# Substitutions in a nanobody against acylphosphatase

The target is an acylphosphatase from Actinomycetota.

Target sequence: MTGPGPRRDEARLSAWVHGHVQGVGFRWWTRARALELGLTGFASNRPDGRVHVVAQGSREACEKLLELLRSGETPGSVDKVIADWAEPDATMTGFSER

Starting nanobody, numbered sequentially along the chain: EVQLVESGGGLVQPGGSLRLSCAASGYTVGSGYMGWYRQAPGKGREFVAAIDYSGYTAYADSVKGRFTISRDNSKNTVYLQMNSLRAEDTAVYYCAAFRRSSSKSLYWGQGTQVTVSS

Structure prediction before any mutation:
Amino acid sequence: MTGPGPRRDEARLSAWVHGHVQGVGFRWWTRARALELGLTGFASNRPDGRVHVVAQGSREACEKLLELLRSGETPGSVDKVIADWAEPDATMTGFSER
Amino acid sequence: EVQLVESGGGLVQPGGSLRLSCAASGYTVGSGYMGWYRQAPGKGREFVAAIDYSGYTAYADSVKGRFTISRDNSKNTVYLQMNSLRAEDTAVYYCAAFRRSSSKSLYWGQGTQVTVSS
């Protein structure tokens, strides 16, 4: 008797966050939320003023993080979030600010 | 009702030190997310430092190596030790808090003035 075959529960969220999101504690906030959701990844300031958020973990947890990024409850102000989904590409530990 | 009360600000010469305190009520420091922000006249509020329930800390690049955030859970208080102060550190410093997993916004204190001047 065997259990279910291999199954990919994990997802990779790549979110590009537009708005007044640098210098306002947004990356730290995002990290805190991601860790509570059990996600790994990073939040990175980009030279063009966006923040790039990469999160890996269960699809449900990634979707919850995306919901929070769009919630209007972040530090600063978020104008829009452009999200892409991909296969997880590496095991990461923790969630960092870059 | 969350209340955050900052203290410890003042006038200090460049190169000097100050320690800011943030006493919380209605919010448990040891289970939350706490931070310090600052606002200079005519500028937006700027992130300075943060500490979470696990003790993980983060700092703005402009203050790394000079400022240290810490907390005392038994006193329900967060601290900001500011060393090697510079004129550009002059600002009102605000304590801020988020609830774990549910914050709709940062809670803010009233602020304490730090002035670095010769």
């Amino acid at each position: 008797m065997t259990g279910p075959g291999p199954r990919r529960d994990e997802a990779r969220l790549s979110a590009w966050v537009h708005g007044h999101v640098q210098g306002v504690g947004f990356r730290w906030w995002t990290r805190a939320r991601a860790l509570e959701l059990g996600l790994t990844g990073f939040a990175s300031n980009r030279p063009d003023g966006r923040v790039h958020v990469v999160a890996q973990g269960s699809r449900e947890a990634c979707e919850k993080l995306l919901e929070l990024l769009r919630s209007g409850e972040t530090p600063g102000s978020v104008d829009k979030v452009i999200a892409d989904w991909a296969e997880p590409d590496a095991t990461m530990t923790g969630f960092s600010e870059r | 009702e969350v209340q955050l009360v900052e203290s410890g600000g003042g006038l200090v010469q460049p190169g000097g030190s100050l320690r800011l305190s943030c006493a919380a009520s209605g919010y448990t420091v040891g289970s939350g997310y706490m931070g310090w922000y600052r606002q200079a006249p005519g500028k937006g509020r700027e992130f300075v430092a943060a500490i979470d329930y696990s003790g993980y800390t983060a700092y703005a690049d402009s203050v790394k190596g000079r400022f240290t955030i810490s907390r005392d859970n038994s006193k329900n208080t967060v601290y900001l030790q500011m060393n090697s102060l510079r004129a550009e550190d002059t600002a009102v410093y605000y304590c801020a808090a988020f609830r774990r997993s549910s914050s709709k916004s940062l809670y803010w204190g009233q602020g304490t003035q730090v002035t670095v001047s010769s």

All structures and binding effects here are computed, not measured.

## Y33→F

In the binder's CDR1, Y33 rests against target W28, A32 and E36, and hydrogen-bonds to E36. Is phenylalanine here positive, negative or neutral for affinity?

Negative, the prediction says. No reliable bound structure emerges, but phenylalanine lacks the hydroxyl that bonds to E36, a plausible cause. The starting design remains the current lead.

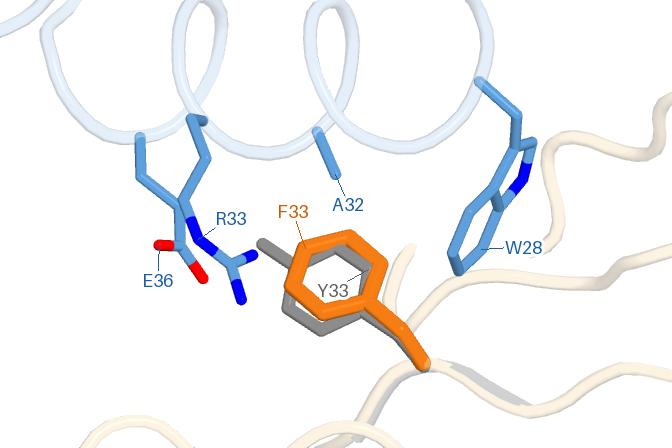
Y33→F overlaid on the earlier pose, with the old side chain gray, the new one orange, and target W28, A32, R33 and E36 blue. The close-ups each come from a single predicted structure, whose polar contacts are dashed; a bond that most other predictions lack is treated as absent in the text.

## R100→L

R100, in the binder's CDR3, lies against target E36 and forms a salt bridge with it. What does leucine do to affinity?

Predicted affinity falls sharply. The variant cannot be placed with confidence, though losing the positive charge opposite E36 probably matters.

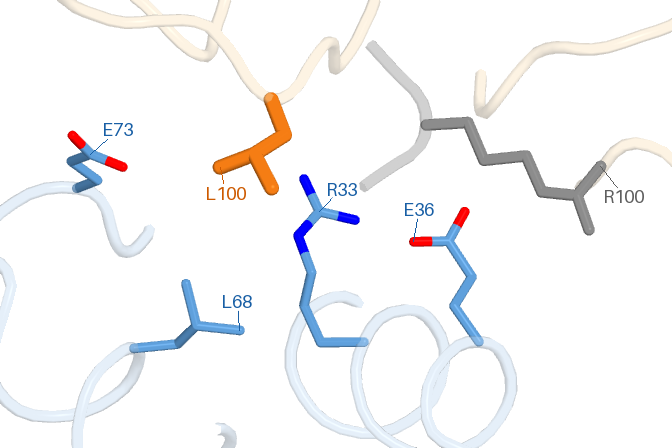
R100→L overlaid on the earlier pose, with target R33, E36, L68 and E73.

## S101→T

Next door, binder S101 hydrogen-bonds to target E36 through its backbone. Does threonine damage binding?

It does; modelled binding suffers. With the pose uncertain, we can only guess that branching so near the backbone disturbs the loop.

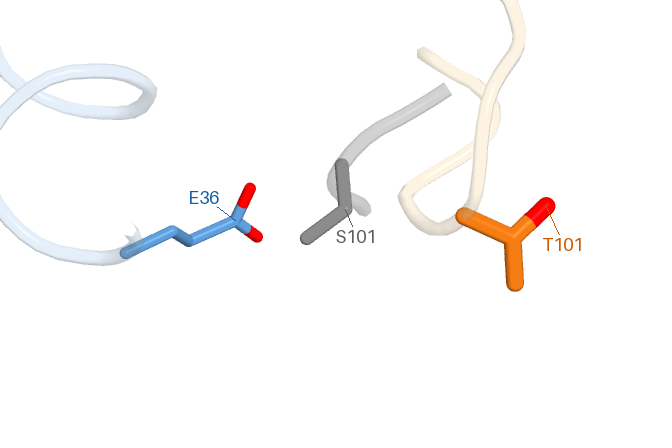
S101→T overlaid on the earlier pose, beside target E36.

## D52→S

In CDR2, binder D52 makes a salt bridge with target R31. Would serine be a gain, a loss or neither?

A loss, by prediction. There is no dependable pose, but a neutral serine presumably cannot replace the attraction to R31.

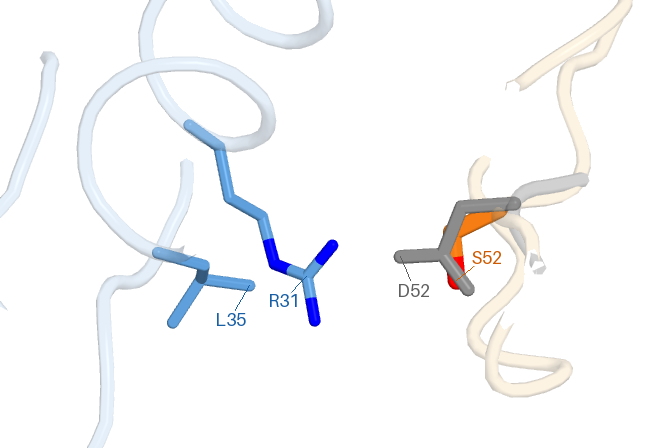
D52→S overlaid on the earlier pose, with target R31 and L35.

## A58→S

Binder A58, also in CDR2, sits against target W28. How does affinity respond to serine?

Computed affinity rises greatly, and this variant becomes the current lead. Serine still touches W28 and adds a hydrogen bond to target E97. Elsewhere, binder F98 reaches target A32 and the backbone of binder S102 bonds to target R33, while binder R100 stops packing against target E36. The small hydroxyl seems to gain a polar partner without crowding the tryptophan.

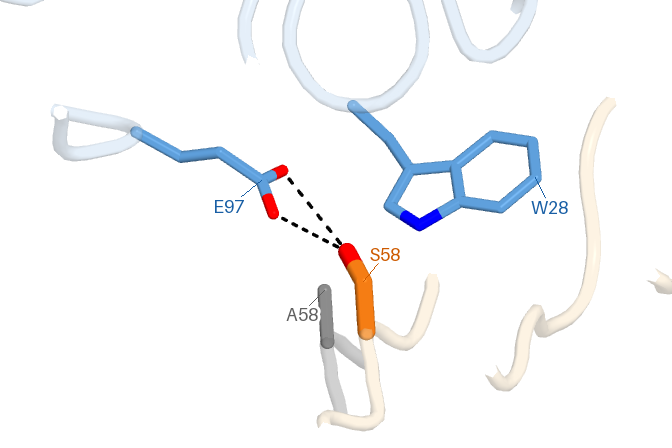
A58→S with target W28 and E97.

## Y33→F, alongside S58

In the current lead, binder Y33 still contacts target W28, A32 and E36, with its hydrogen bond to E36. Does phenylalanine harm binding in this setting?

Yes, predicted binding suffers badly. The ring keeps its packing, but the hydrogen bond is gone. Binder S101 also loses its bond to E36, and binder F98 parts from target A32 and R33. The hydroxyl may therefore help seat CDR3 too.

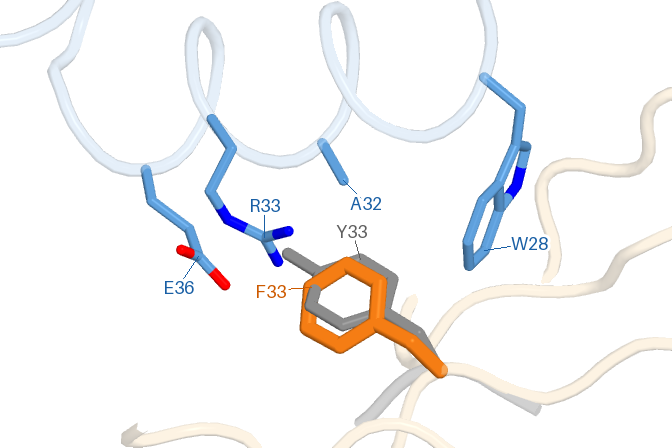
Y33→F with target W28, A32, R33 and E36.

## S102→G

The backbone of binder S102, in CDR3, hydrogen-bonds to target R33. Should glycine rate as positive, negative or neutral?

Negative, in the calculation. Glycine holds no consistent contact with the target, although binder R100 packs against target E36 again. Extra flexibility probably makes the backbone bond harder to maintain.

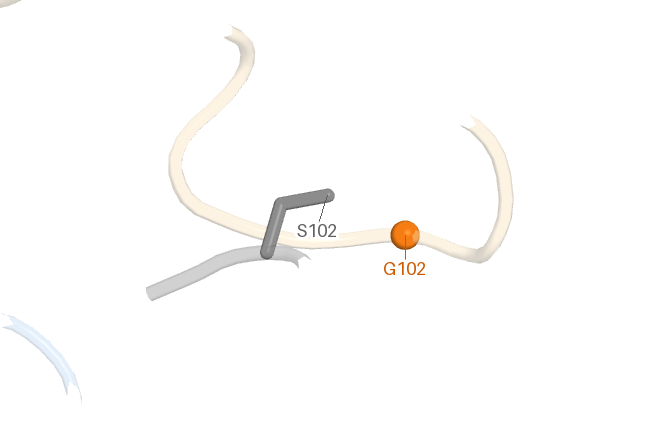
S102→G, with the old binder overlaid on the new pose.

## S103→K

Binder S103, further along CDR3, only grazes target R33, L68 and E73. What effect does lysine have on affinity?

Expected affinity drops steeply. Lysine finds no lasting partner, binder Y56 loses a hydrogen bond to target E97, and binder F98 leaves target W28 and A32. A long, positive side chain may sit poorly near target R33, though the contacts do not establish why.

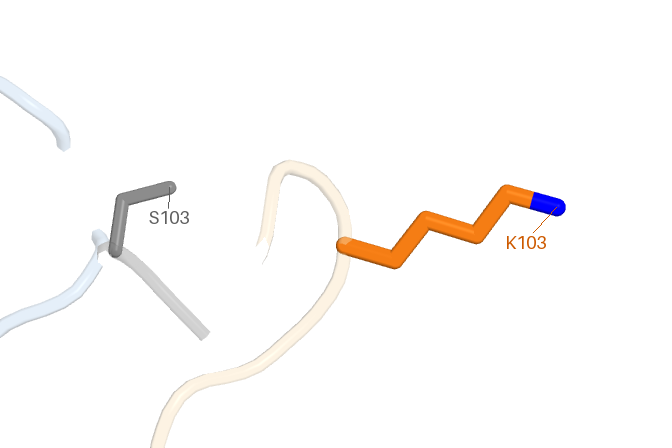
S103→K, with the previous binder superimposed on the new pose.

## Y56→E

In CDR2, binder Y56 leans on target W28 and R31 and hydrogen-bonds to target E97. Does glutamate hurt binding?

It does, severely, according to the prediction. No trustworthy pose results. Glutamate removes the ring and could bring a negative charge near E97, both likely costs.

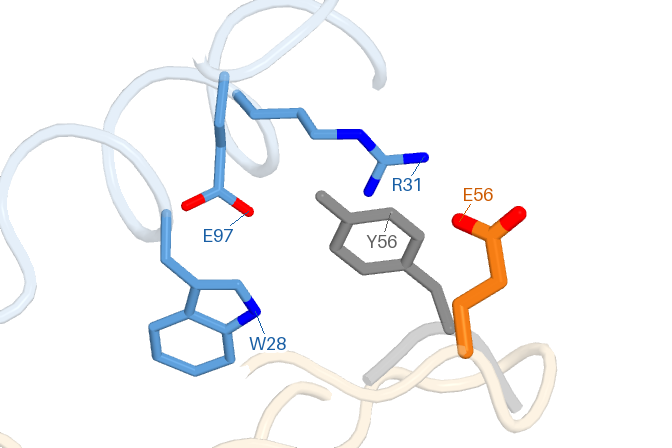
Y56→E overlaid on the earlier pose, with target W28, R31 and E97.

## F98→V

The binder's CDR3 residue F98 nestles against W28, W29, A32 and R33 on a target helix. Is valine favorable, unfavorable or neutral?

Strongly unfavorable for computed affinity. The binding geometry is uncertain, but valine is probably too short to span the surface the ring covers.

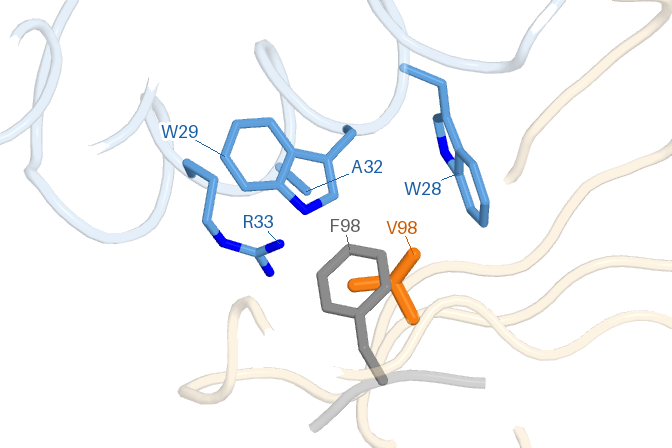
F98→V with target W28, W29, A32 and R33.

## Y33→K

Binder Y33 combines packing against target W28, A32 and E36 with a hydrogen bond to E36. What happens to affinity with lysine?

It is predicted to plunge, and no convincing pose appears. Lysine could in principle pair with E36, but charge apparently cannot stand in for a rigid ring bearing a hydroxyl.

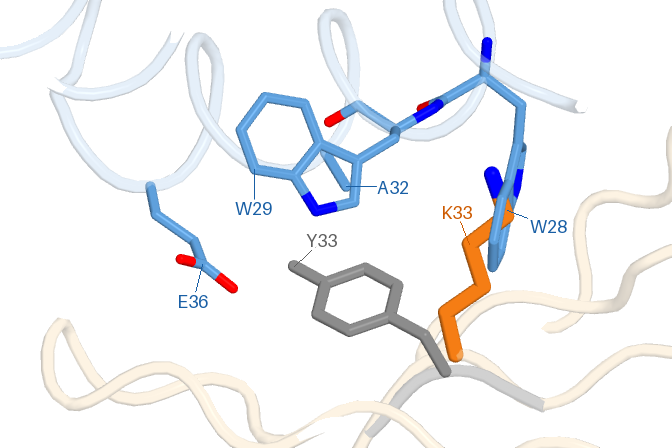
Y33→K overlaid on the earlier pose, with target W28, W29, A32 and E36.

## Y33→S

Serine now replaces the same binder tyrosine, facing target W28, A32 and E36. Does this substitution weaken binding?

Yes, modelled binding is far weaker, with no reliable pose. Serine has a hydroxyl, but probably lacks both the reach to E36 and the bulk to cover the helix.

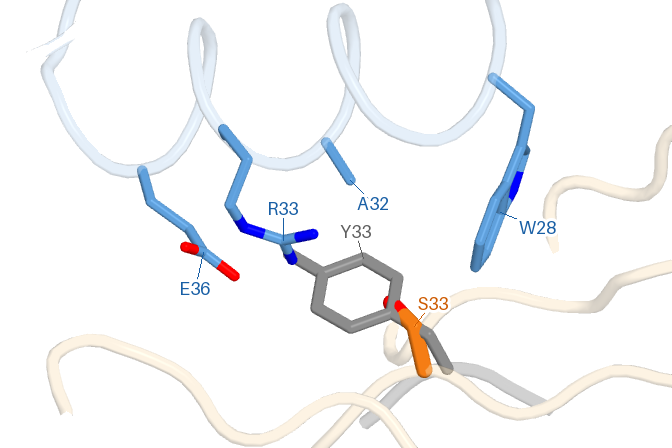
Y33→S with target W28, A32, R33 and E36.

## S101→F

In CDR3, binder S101 engages target E36 through a backbone hydrogen bond. Is phenylalanine a plus, a minus or neither?

A plus for predicted affinity, so F101 joins S58 in the current lead. The backbone bond survives, and the residue now packs against E36 as well. Unlike threonine, tried in the starting design, phenylalanine branches farther from the backbone and may add contact without straining the loop.

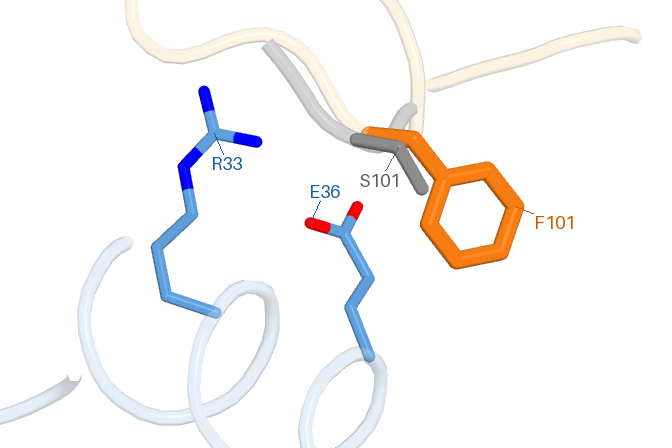
S101→F with target R33 and E36.

## L106→F

Binder L106, late in CDR3, makes no consistent contact with the target. How does phenylalanine change affinity?

Computed affinity increases, and the current lead takes on F106 too. The ring meets target W28, W29 and P75, while binder Y56 gives up its contact with W28. The larger, flatter side chain seems to reach a hydrophobic patch that leucine misses.

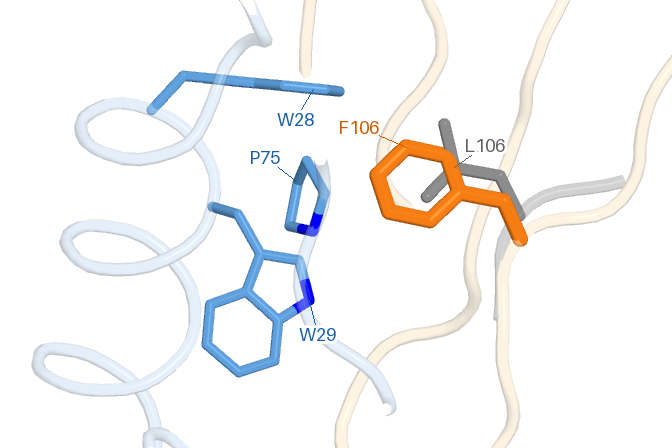
L106→F with target W28, W29 and P75.

## Y56→G

Binder Y56 now rests on target R31 and still bonds to target E97. Does glycine impair binding?

It does; predicted binding suffers greatly. Glycine keeps neither contact, binder D52 loses its salt bridge to R31, and binder F47 and F106 both come away from target W28. The tyrosine may help hold the surrounding interface in place.

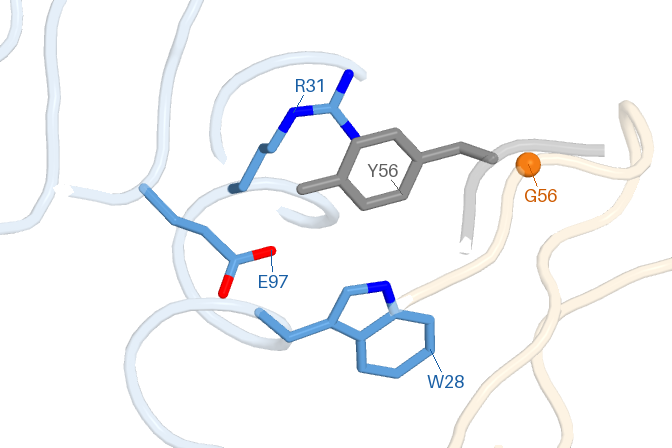
Y56→G with target W28, R31 and E97.

## S102→A

Binder S102 retains its backbone hydrogen bond to target R33. Does alanine count as positive, negative or neutral?

About neutral in the prediction, so the current lead keeps serine. Alanine makes the same backbone bond. Together with the glycine trial, this suggests that the hydroxyl is dispensable, while having a side chain helps restrain the loop.

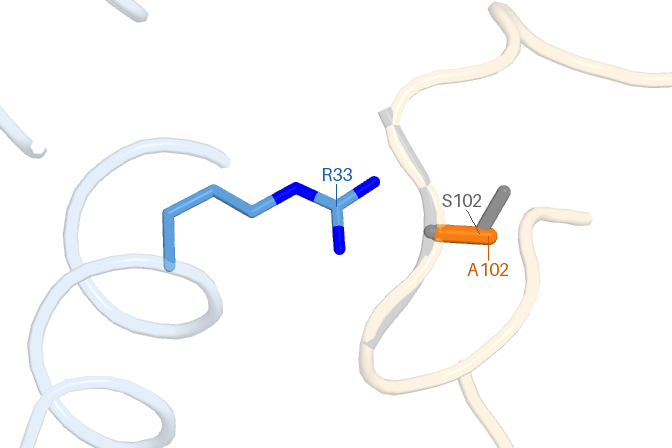
S102→A beside target R33.

## Y56→E, alongside F101 and F106

Glutamate again replaces binder Y56, which touches target R31 and hydrogen-bonds to target E97. Where does affinity go in this setting?

Modelled affinity goes far down. E56 forms a salt bridge with R31, but binder D52 loses its own. Binder S58 also loses its bond to E97, and binder F47 its contact with target W28. The new charge pair apparently just displaces an existing one, at the expense of the tyrosine's interactions.

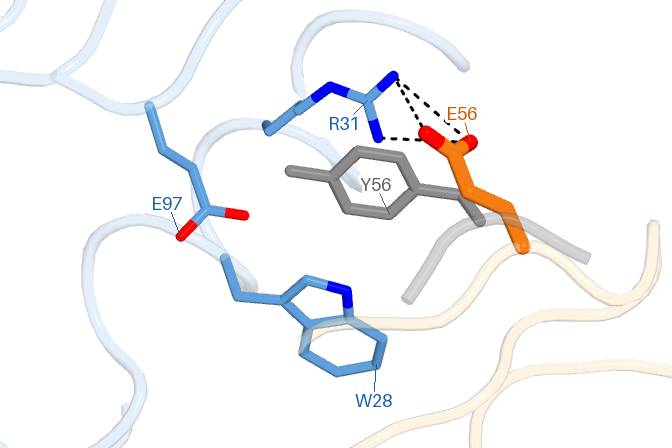
Y56→E with target W28, R31 and E97.

## The design with A58→S/S101→F/L106→F

The best design overall carries A58→S/S101→F/L106→F. It is predicted to bind far better than the starting nanobody, with a confidently modelled interface.

Its sequence: EVQLVESGGGLVQPGGSLRLSCAASGYTVGSGYMGWYRQAPGKGREFVAAIDYSGYTSYADSVKGRFTISRDNSKNTVYLQMNSLRAEDTAVYYCAAFRRFSSKSFYWGQGTQVTVSS

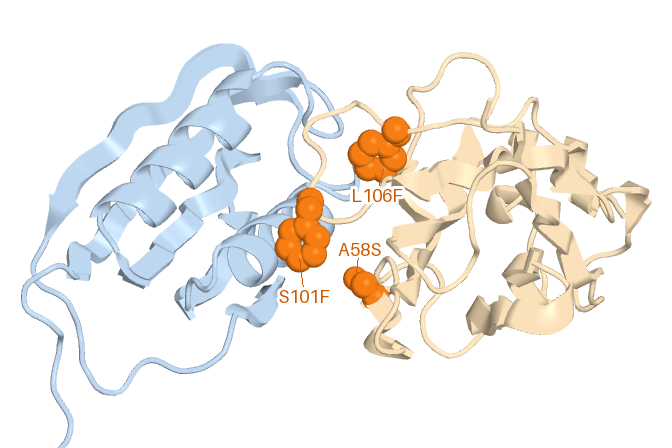
The whole complex, with the target pale blue, the binder pale orange, and the side chains from A58→S/S101→F/L106→F as orange spheres.

## What this target wants from a binder

The predictions favor aromatic side chains around the target helix that carries W28, W29, A32 and E36: phenylalanine at binder positions 98, 101 and 106, and tyrosine at 33, where both ring and hydroxyl appear necessary.

They also favor matched polar partners around those rings. Binder D52 pairs with target R31, binder Y56 and S58 hydrogen-bond to target E97, and arginine at binder 100 fares much better than leucine in the starting design. At binder 102, either serine or alanine supports the backbone bond to target R33. The binder's framework residues Y37 and F47 hold the target loop around V24, though no trial tests them.

The changes to avoid, on these predictions, are stripping rings from binder 33, 56 or 98, removing the Y33 hydroxyl, and neutralizing binder 52 or 100. In CDR3, threonine at 101, glycine at 102 and lysine at 103 are also disfavored. Every substitution that introduces a charge lowers predicted affinity, even with an opposite charge nearby, whereas the gains come from a small hydroxyl or an added ring.